# Side-chain preferences at a nanobody–flavodoxin interface

The target is a flavodoxin from Candidatus Egerieicola, or possibly one domain of it. The site consists mostly of loop residues, flanked by the end of a helix and short stretches of strand.

Target sequence: MAKIKMTVLYKGKAGNASEMAEAIGRSQQAKIDQIPPAYNMENQKLVVICVEGGKKADSDVMKFISNLNPNRVKNMAIVCIGTEYGCVDEMKASAEKLGVVVGNVKQVEVKGGLFKKGKLEDAQKTECVDWTAKIVDSLVG

Starting nanobody (VHH): QVQLVETGGGLVQPGGSLRLSCTASGFDSDDPFMTWYRQAPGKQRELVAVIDIEDGETNYTDSVRGRFTISRDNTKNMVYLQMNSLKPEDTAVYYCNVTGSKSWGQGTQVTVSS

Modelled complex:
Amino acid sequence: MAKIKMTVLYKGKAGNASEMAEAIGRSQQAKIDQIPPAYNMENQKLVVICVEGGKKADSDVMKFISNLNPNRVKNMAIVCIGTEYGCVDEMKASAEKLGVVVGNVKQVEVKGGLFKKGKLEDAQKTECVDWTAKIVDSLVG
Amino acid sequence: QVQLVETGGGLVQPGGSLRLSCTASGFDSDDPFMTWYRQAPGKQRELVAVIDIEDGETNYTDSVRGRFTISRDNTKNMVYLQMNSLKPEDTAVYYCNVTGSKSWGQGTQVTVSS
Repeated sequence: MAKIKMTVLYKGKAGNASEMAEAIGRSQQAKIDQIPPAYNMENQKLVVICVEGGKKADSDVMKFISNLNPNRVKNMAIVCIGTEYGCVDEMKASAEKLGVVVGNVKQVEVKGGLFKKGKLEDAQKTECVDWTAKIVDSLVG
Repeated sequence: QVQLVETGGGLVQPGGSLRLSCTASGFDSDDPFMTWYRQAPGKQRELVAVIDIEDGETNYTDSVRGRFTISRDNTKNMVYLQMNSLKPEDTAVYYCNVTGSKSWGQGTQVTVSS
């Protein structure tokens, strides 16, 4: 069981975002789910959202955020993976408009080539796992 | 229709205190959260503090935690923001709102300067 009530969510094809969510979720013994989640969330002290970056946020991610309130989720952390992070501003603004505190954002640089999609390194997963552990410790009480 | 009136802003020296007040009327009773936001020039409006007006539970953005206190007075239908240990970085127009509302009041200016 996690130290706090928390869920790790991801959006995207099986790949960088889902691998990051799995690393974080396993480390915290937290539930891992996709966006849209299979189960409704209530009373979450923290939700960690792992997304691939872009200039705009994914529409399913924005729809998920649009249904939040502080009873469902008190704090949000965002892990944004890639080379474009404009989507984070949109996500943060939307969550904060609904009273959810977005206290932590992590930008993880992953570059691809012309013919090769970039891939997370193990060190980057470890860094985000450690980063998440610090967030969790700050929320324990 | 939601009507929002913010008062209590002013000019104050660093380390000083101010108490902001908010009256809100016409909001949907299904939304029990009141929030203070602030917007500094050239910056995006950001969440400062939130209160559940039914049970009094609060949350804060990290930059104000320990210095600002959101509270309510149900008998007067008022929400407050007590701002202590003010810093120049707190300079902004402060707005209250029901979470999710698209209507805004005029806000109240807080200026922290020597």

Numbering runs sequentially along each chain and follows no antibody scheme. All structures and effects on binding are computed rather than measured, and they may be mistaken.

In the starting design, binder F33 in CDR1 lies against target N69, P70 and N71. From CDR2, binder E57 and N59 reach target K74, N75 and V101. Framework residues Y37 and L47 and CDR3 residues T99 and G100 meet the target's helix end, from E96 to G99. Each mutant is compared with its parent, the best design up to that point.

## The N69–N71 loop and the helix end

With D52N in CDR2, predicted affinity increases. Both the aspartate and the asparagine only graze target N71, so the contacts do not explain the gain. The mutation removes a negative charge while keeping the shape, which may lower the cost of shielding this side chain from water. D52N is carried forward.

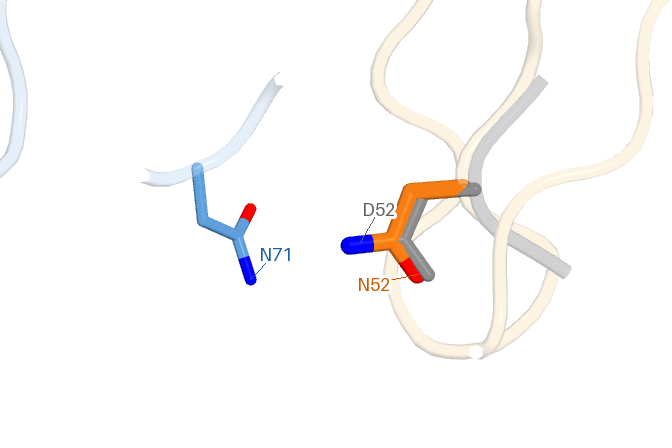
D52N beside target N71, with the old side chain in gray, the new one in orange and the target in blue. Throughout, dashed lines are the polar contacts of just the one model drawn; the text follows the consensus of the predictions, so the two can differ.

F33A is predicted to be deleterious. The binder's phenyl ring spans target N69, P70 and N71, whereas alanine reaches only P70. Neighboring binder P32 picks up a contact with N69, but this apparently does not make up for the lost ring surface.

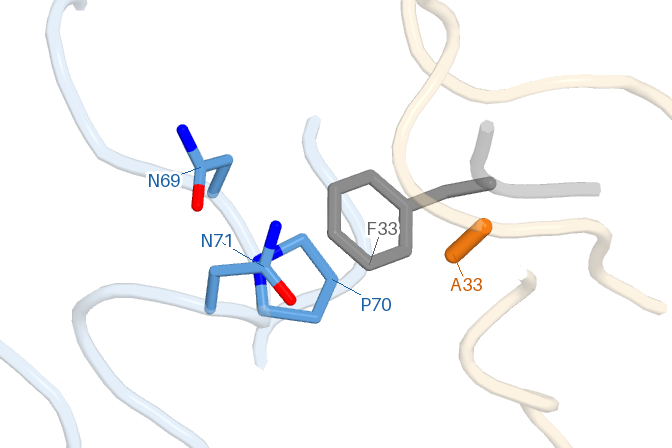
F33A with target N69, P70 and N71.

The CDR3 mutant G100D comes out far behind in the prediction. In the parent, the glycine forms a backbone-to-backbone hydrogen bond with target K97, while the mutant cannot be placed reliably on the target. A carboxylate may be unwelcome at the C-terminal end of a helix, where exposed carbonyl oxygens already carry partial negative charge.

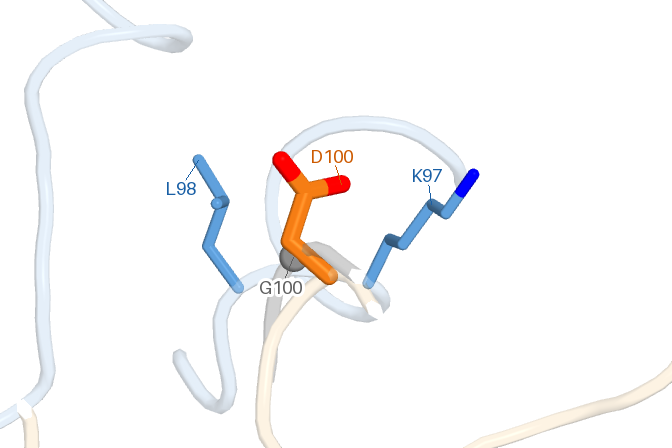
G100D with target K97 and L98.

## The CDR2 face and the neighboring loop contacts

Combining V50T, E57Q, N59S and K102L makes predicted affinity much lower. In the parent, binder V50 brushes target P70 and G99, E57 is only marginally in touch with K74, and K102 has no stable partner. Binder N59 does more, hydrogen bonding to the target's K74 backbone and to N75 while resting against V101. The mutant has no dependable pose. Loss of N59 is a plausible cause, though this mutant cannot separate the four changes.

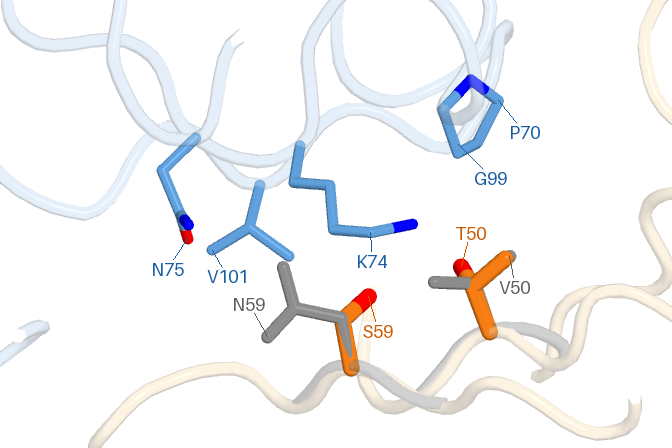
N59S and V50T overlaid on the parent's pose, near target P70, K74, N75, G99 and V101.

N59G alone is predicted to be strongly deleterious. Glycine has neither an amide to offer target K74 and N75 nor a side chain to cover V101, and no well-defined complex emerges. It may also loosen this stretch of the binder's backbone.

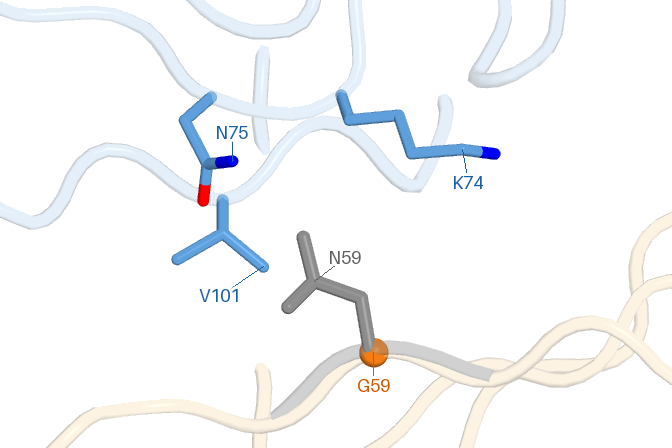
N59G overlaid on the parent's pose, with target K74, N75 and V101.

Predicted affinity decreases sharply when F33L, T35N, T99Q and S101D are made together. They replace the binder's ring on the target N69–N71 loop, a threonine that skims target G99, a threonine lying against target L98, and a serine with no lasting contact. The mutant's placement is uncertain, and the loss cannot be assigned to any one mutation.

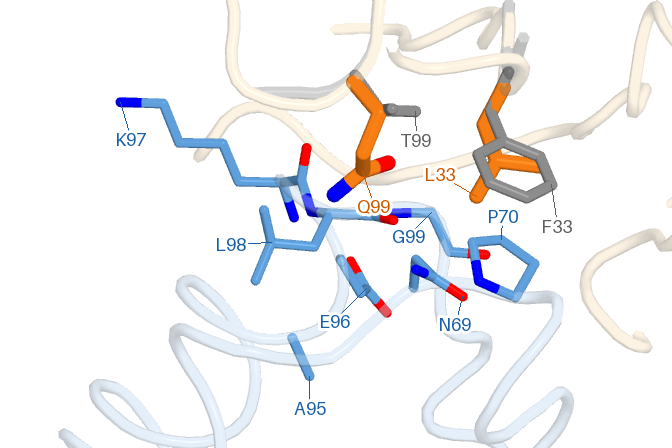
F33L and T99Q overlaid on the parent's pose, with target N69, P70 and A95 through G99.

As a single mutation, N59S falls far behind the parent in the prediction. Again there is no reliable pose. Serine can form hydrogen bonds, but it is probably too short to link the target's K74 backbone and N75 as asparagine does. This mutation is thus sufficient for a large loss like that of the earlier combination containing it, although its companions there are not shown to be harmless.

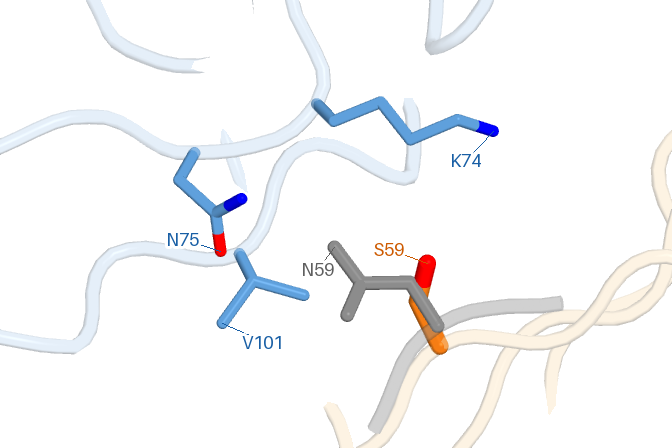
N59S with target K74, N75 and V101.

For F33Y, predicted affinity is lower. Tyrosine stays against target P70 and adds hydrogen bonds to N71 and its backbone, but gives up the packing against N69 and N71. New hydrogen bonds need not be a net gain, since the groups that form them must first shed their bonds to water.

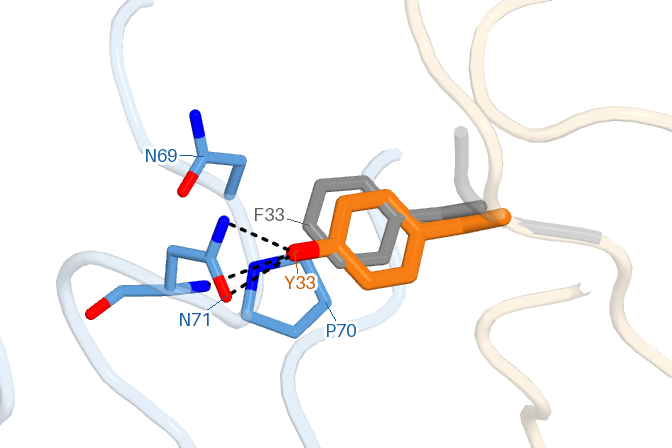
F33Y with target N69, P70 and N71.

N59M brings a large decrease in predicted affinity. Methionine could in principle cover target V101, but it cannot reproduce the amide's hydrogen bonds to K74 and N75, and the mutant finds no convincing pose. Taken with glycine and serine, this suggests that binder position 59 needs both the size and the polarity of asparagine.

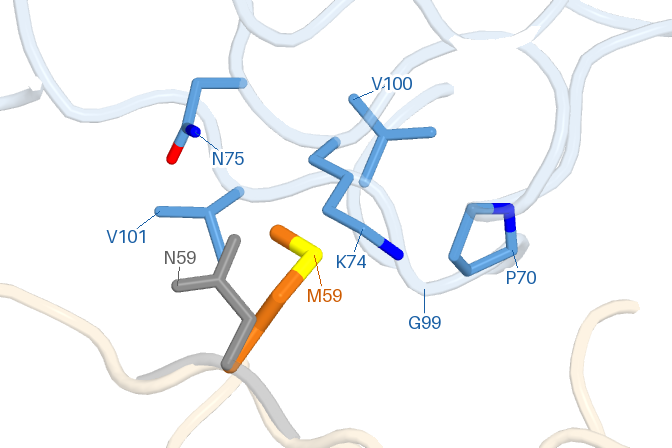
N59M overlaid on the parent's pose, among target P70, K74, N75 and G99 through V101.

V50F is predicted to be highly deleterious. The binder's valine makes only glancing contact with target P70 and G99, and with phenylalanine the complex is no longer placed with confidence. The likely reason is crowding, as a light contact does not imply room for an aromatic ring.

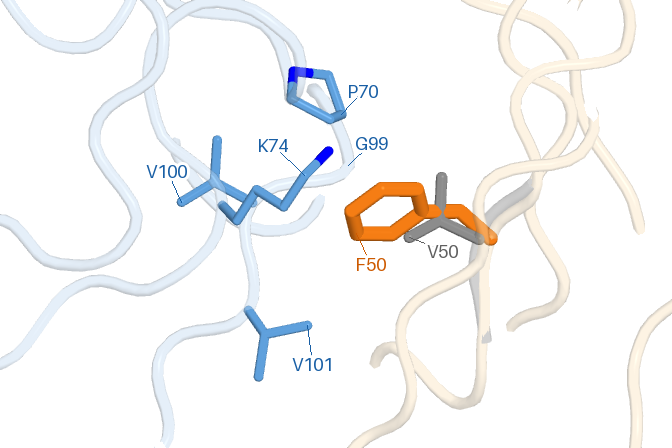
V50F overlaid on the parent's pose, among target P70, K74 and G99 through V101.

## The CDR3 and CDR1 edges

With G100Y, predicted affinity is much lower. The parent's backbone hydrogen bond to target K97 gives way to a complex with no trustworthy geometry. The rigid, bulky ring may be hard to fit beside the helix end, or it may reshape CDR3.

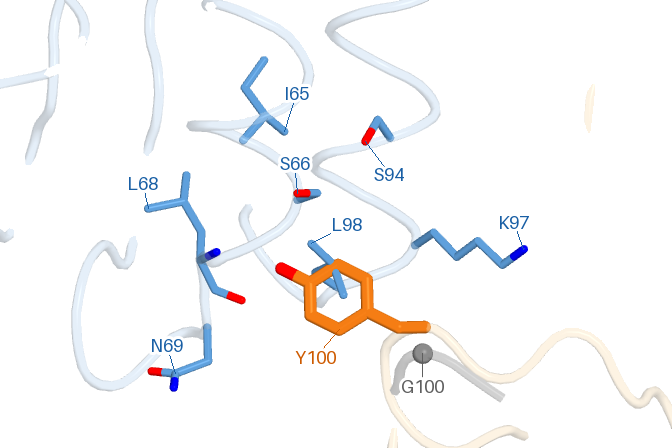
G100Y overlaid on the parent's pose, with nearby target residues including I65, N69, K97 and L98.

D31R in CDR1 comes out ahead in the prediction. Neither residue has a steady contact with the target, although elsewhere binder L47 gains packing against target V101. The effect seems indirect, perhaps through the conformation or charge balance of an acidic CDR1. The parent now carries D31R and D52N.

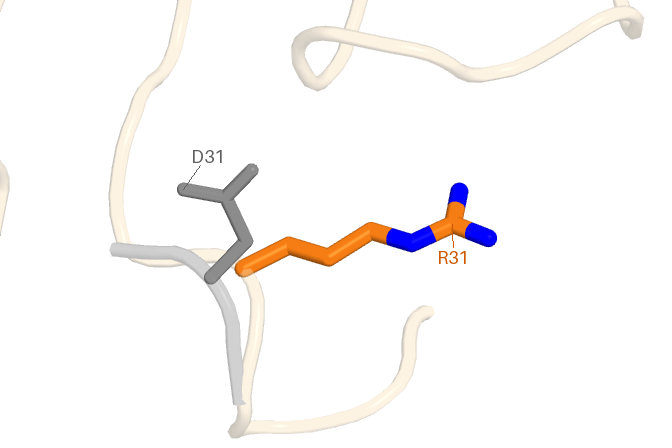
D31R, with no target residue close enough to be drawn.

## Contacts around target P70 and K74

Repeated on this parent, N59G again lowers predicted affinity greatly. The asparagine's links to target K74, N75 and V101 are removed, and the mutant has no settled pose. The gain from D31R evidently does not relieve the dependence on N59.

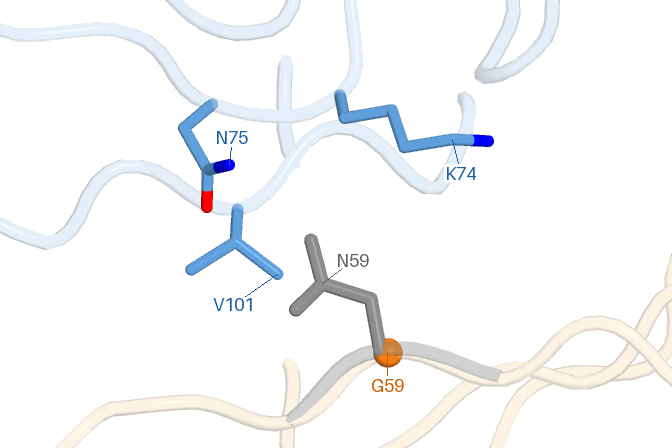
N59G overlaid on the pose of the parent carrying D31R, with target K74, N75 and V101.

F33Y on the same parent is predicted to be strongly deleterious. This time tyrosine lies against both target N69 and P70 and hydrogen bonds to the N71 backbone, but packing against N71 is lost, as is the contact of binder L47 with target V101. Loss of the N69 contact therefore cannot explain both tyrosine results. The added hydroxyl may instead shift how the binder sits on the loop.

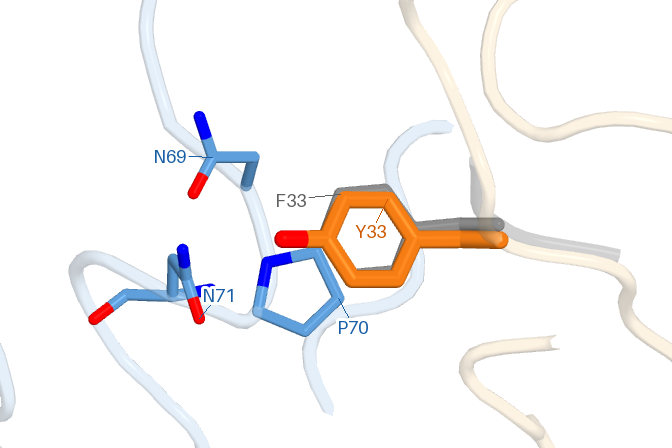
F33Y in the parent carrying D31R, with target N69, P70 and N71.

Predicted affinity is higher with E57D. Both acids form a salt bridge with target K74, but in the mutant the backbone of binder T58 also hydrogen bonds to that lysine, and binder N59 packs against it. Shortening the side chain by one methylene may draw K74 closer to CDR2 while preserving the charge pair. E57D joins the parent.

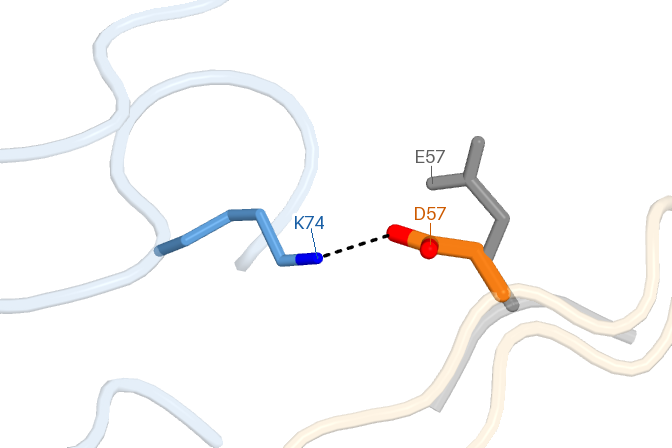
E57D with target K74.

## Packing at target L98 and the N69–N71 loop

T99V is predicted to be neutral. Valine has nearly the shape of threonine and keeps the contact with target L98, while the backbone hydrogen bond from binder G100 to target K97 disappears. A better hydrophobic match may offset the lost bond. The parent is unchanged.

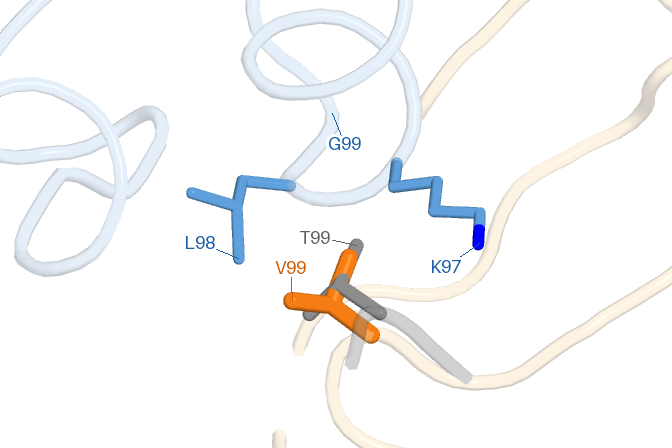
T99V with target K97, L98 and G99.

Together, I53T, T99V, G100K and S101N are predicted to be beneficial. Binder V99 stays against target L98, and K100 now also packs there, in place of the glycine's hydrogen bond to K97. Position 53 has no stable contact before or after, and N101 loses the serine's faint contact with K97.

Since T99V alone is neutral, the gain seems to need at least one of the other mutations, but none is isolated. Lysine's flexible methylene chain may lie along the leucine in a way that aspartate and tyrosine cannot, though those were tested in a different parent and without V99. All four mutations are carried forward.

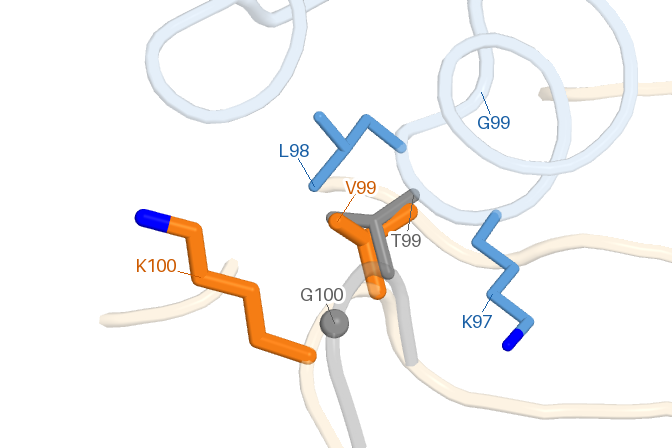
T99V and G100K with target K97, L98 and G99.

F33M comes out far behind in the prediction. Methionine keeps contact with target P70 and N71 but not N69. Although hydrophobic, its flexible chain probably covers this loop less well than a flat ring, and the parent keeps F33.

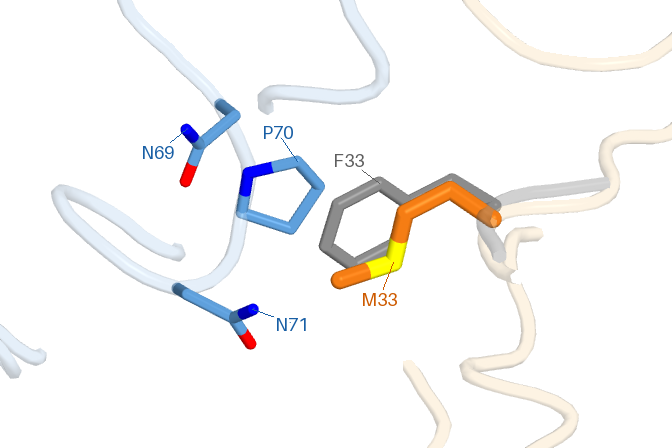
F33M with target N69, P70 and N71.

## The interface as a whole

The best design carries D31R, D52N, I53T, E57D, T99V, G100K and S101N. Its predicted affinity is much higher than that of the starting nanobody, and its interface is modelled with confidence. In this complex, binder N52 also forms a hydrogen bond with target N71.

Final sequence: QVQLVETGGGLVQPGGSLRLSCTASGFDSDRPFMTWYRQAPGKQRELVAVINTEDGDTNYTDSVRGRFTISRDNTKNMVYLQMNSLKPEDTAVYYCNVVKNKSWGQGTQVTVSS

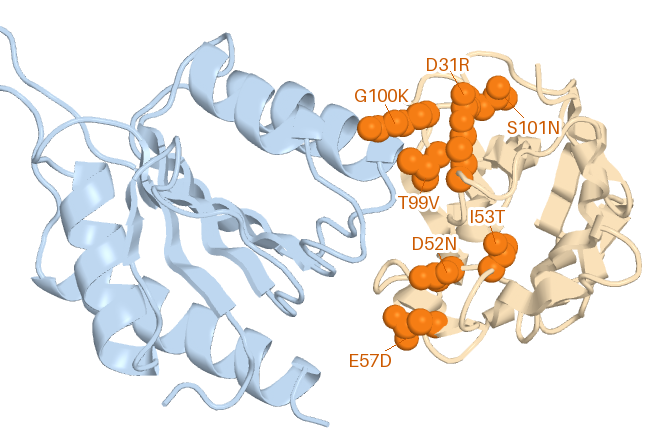
The final complex, with the target in pale blue, the binder in pale orange and side chains that differ from the start as orange spheres.

The predictions favor a binder that holds three patches of this target. At the N69–N71 loop, they favor phenylalanine at binder position 33, with neutral asparagine rather than aspartate at 52. At target K74, N75 and V101, they favor asparagine at 59 and the shorter acid, aspartate, at 57. At the helix end, binder Y37 and L47 supply hydrogen bonds and packing, though neither was varied, and valine at 99 and lysine at 100 offer aliphatic surface to target L98, a pairing supported only as part of a combination. Away from direct contact, arginine is preferred to aspartate at binder position 31.

The predictions disfavor alanine, methionine and even tyrosine at binder position 33, and glycine, serine or methionine at 59. They also argue against a bulky ring at 50 and against aspartate or tyrosine at 100.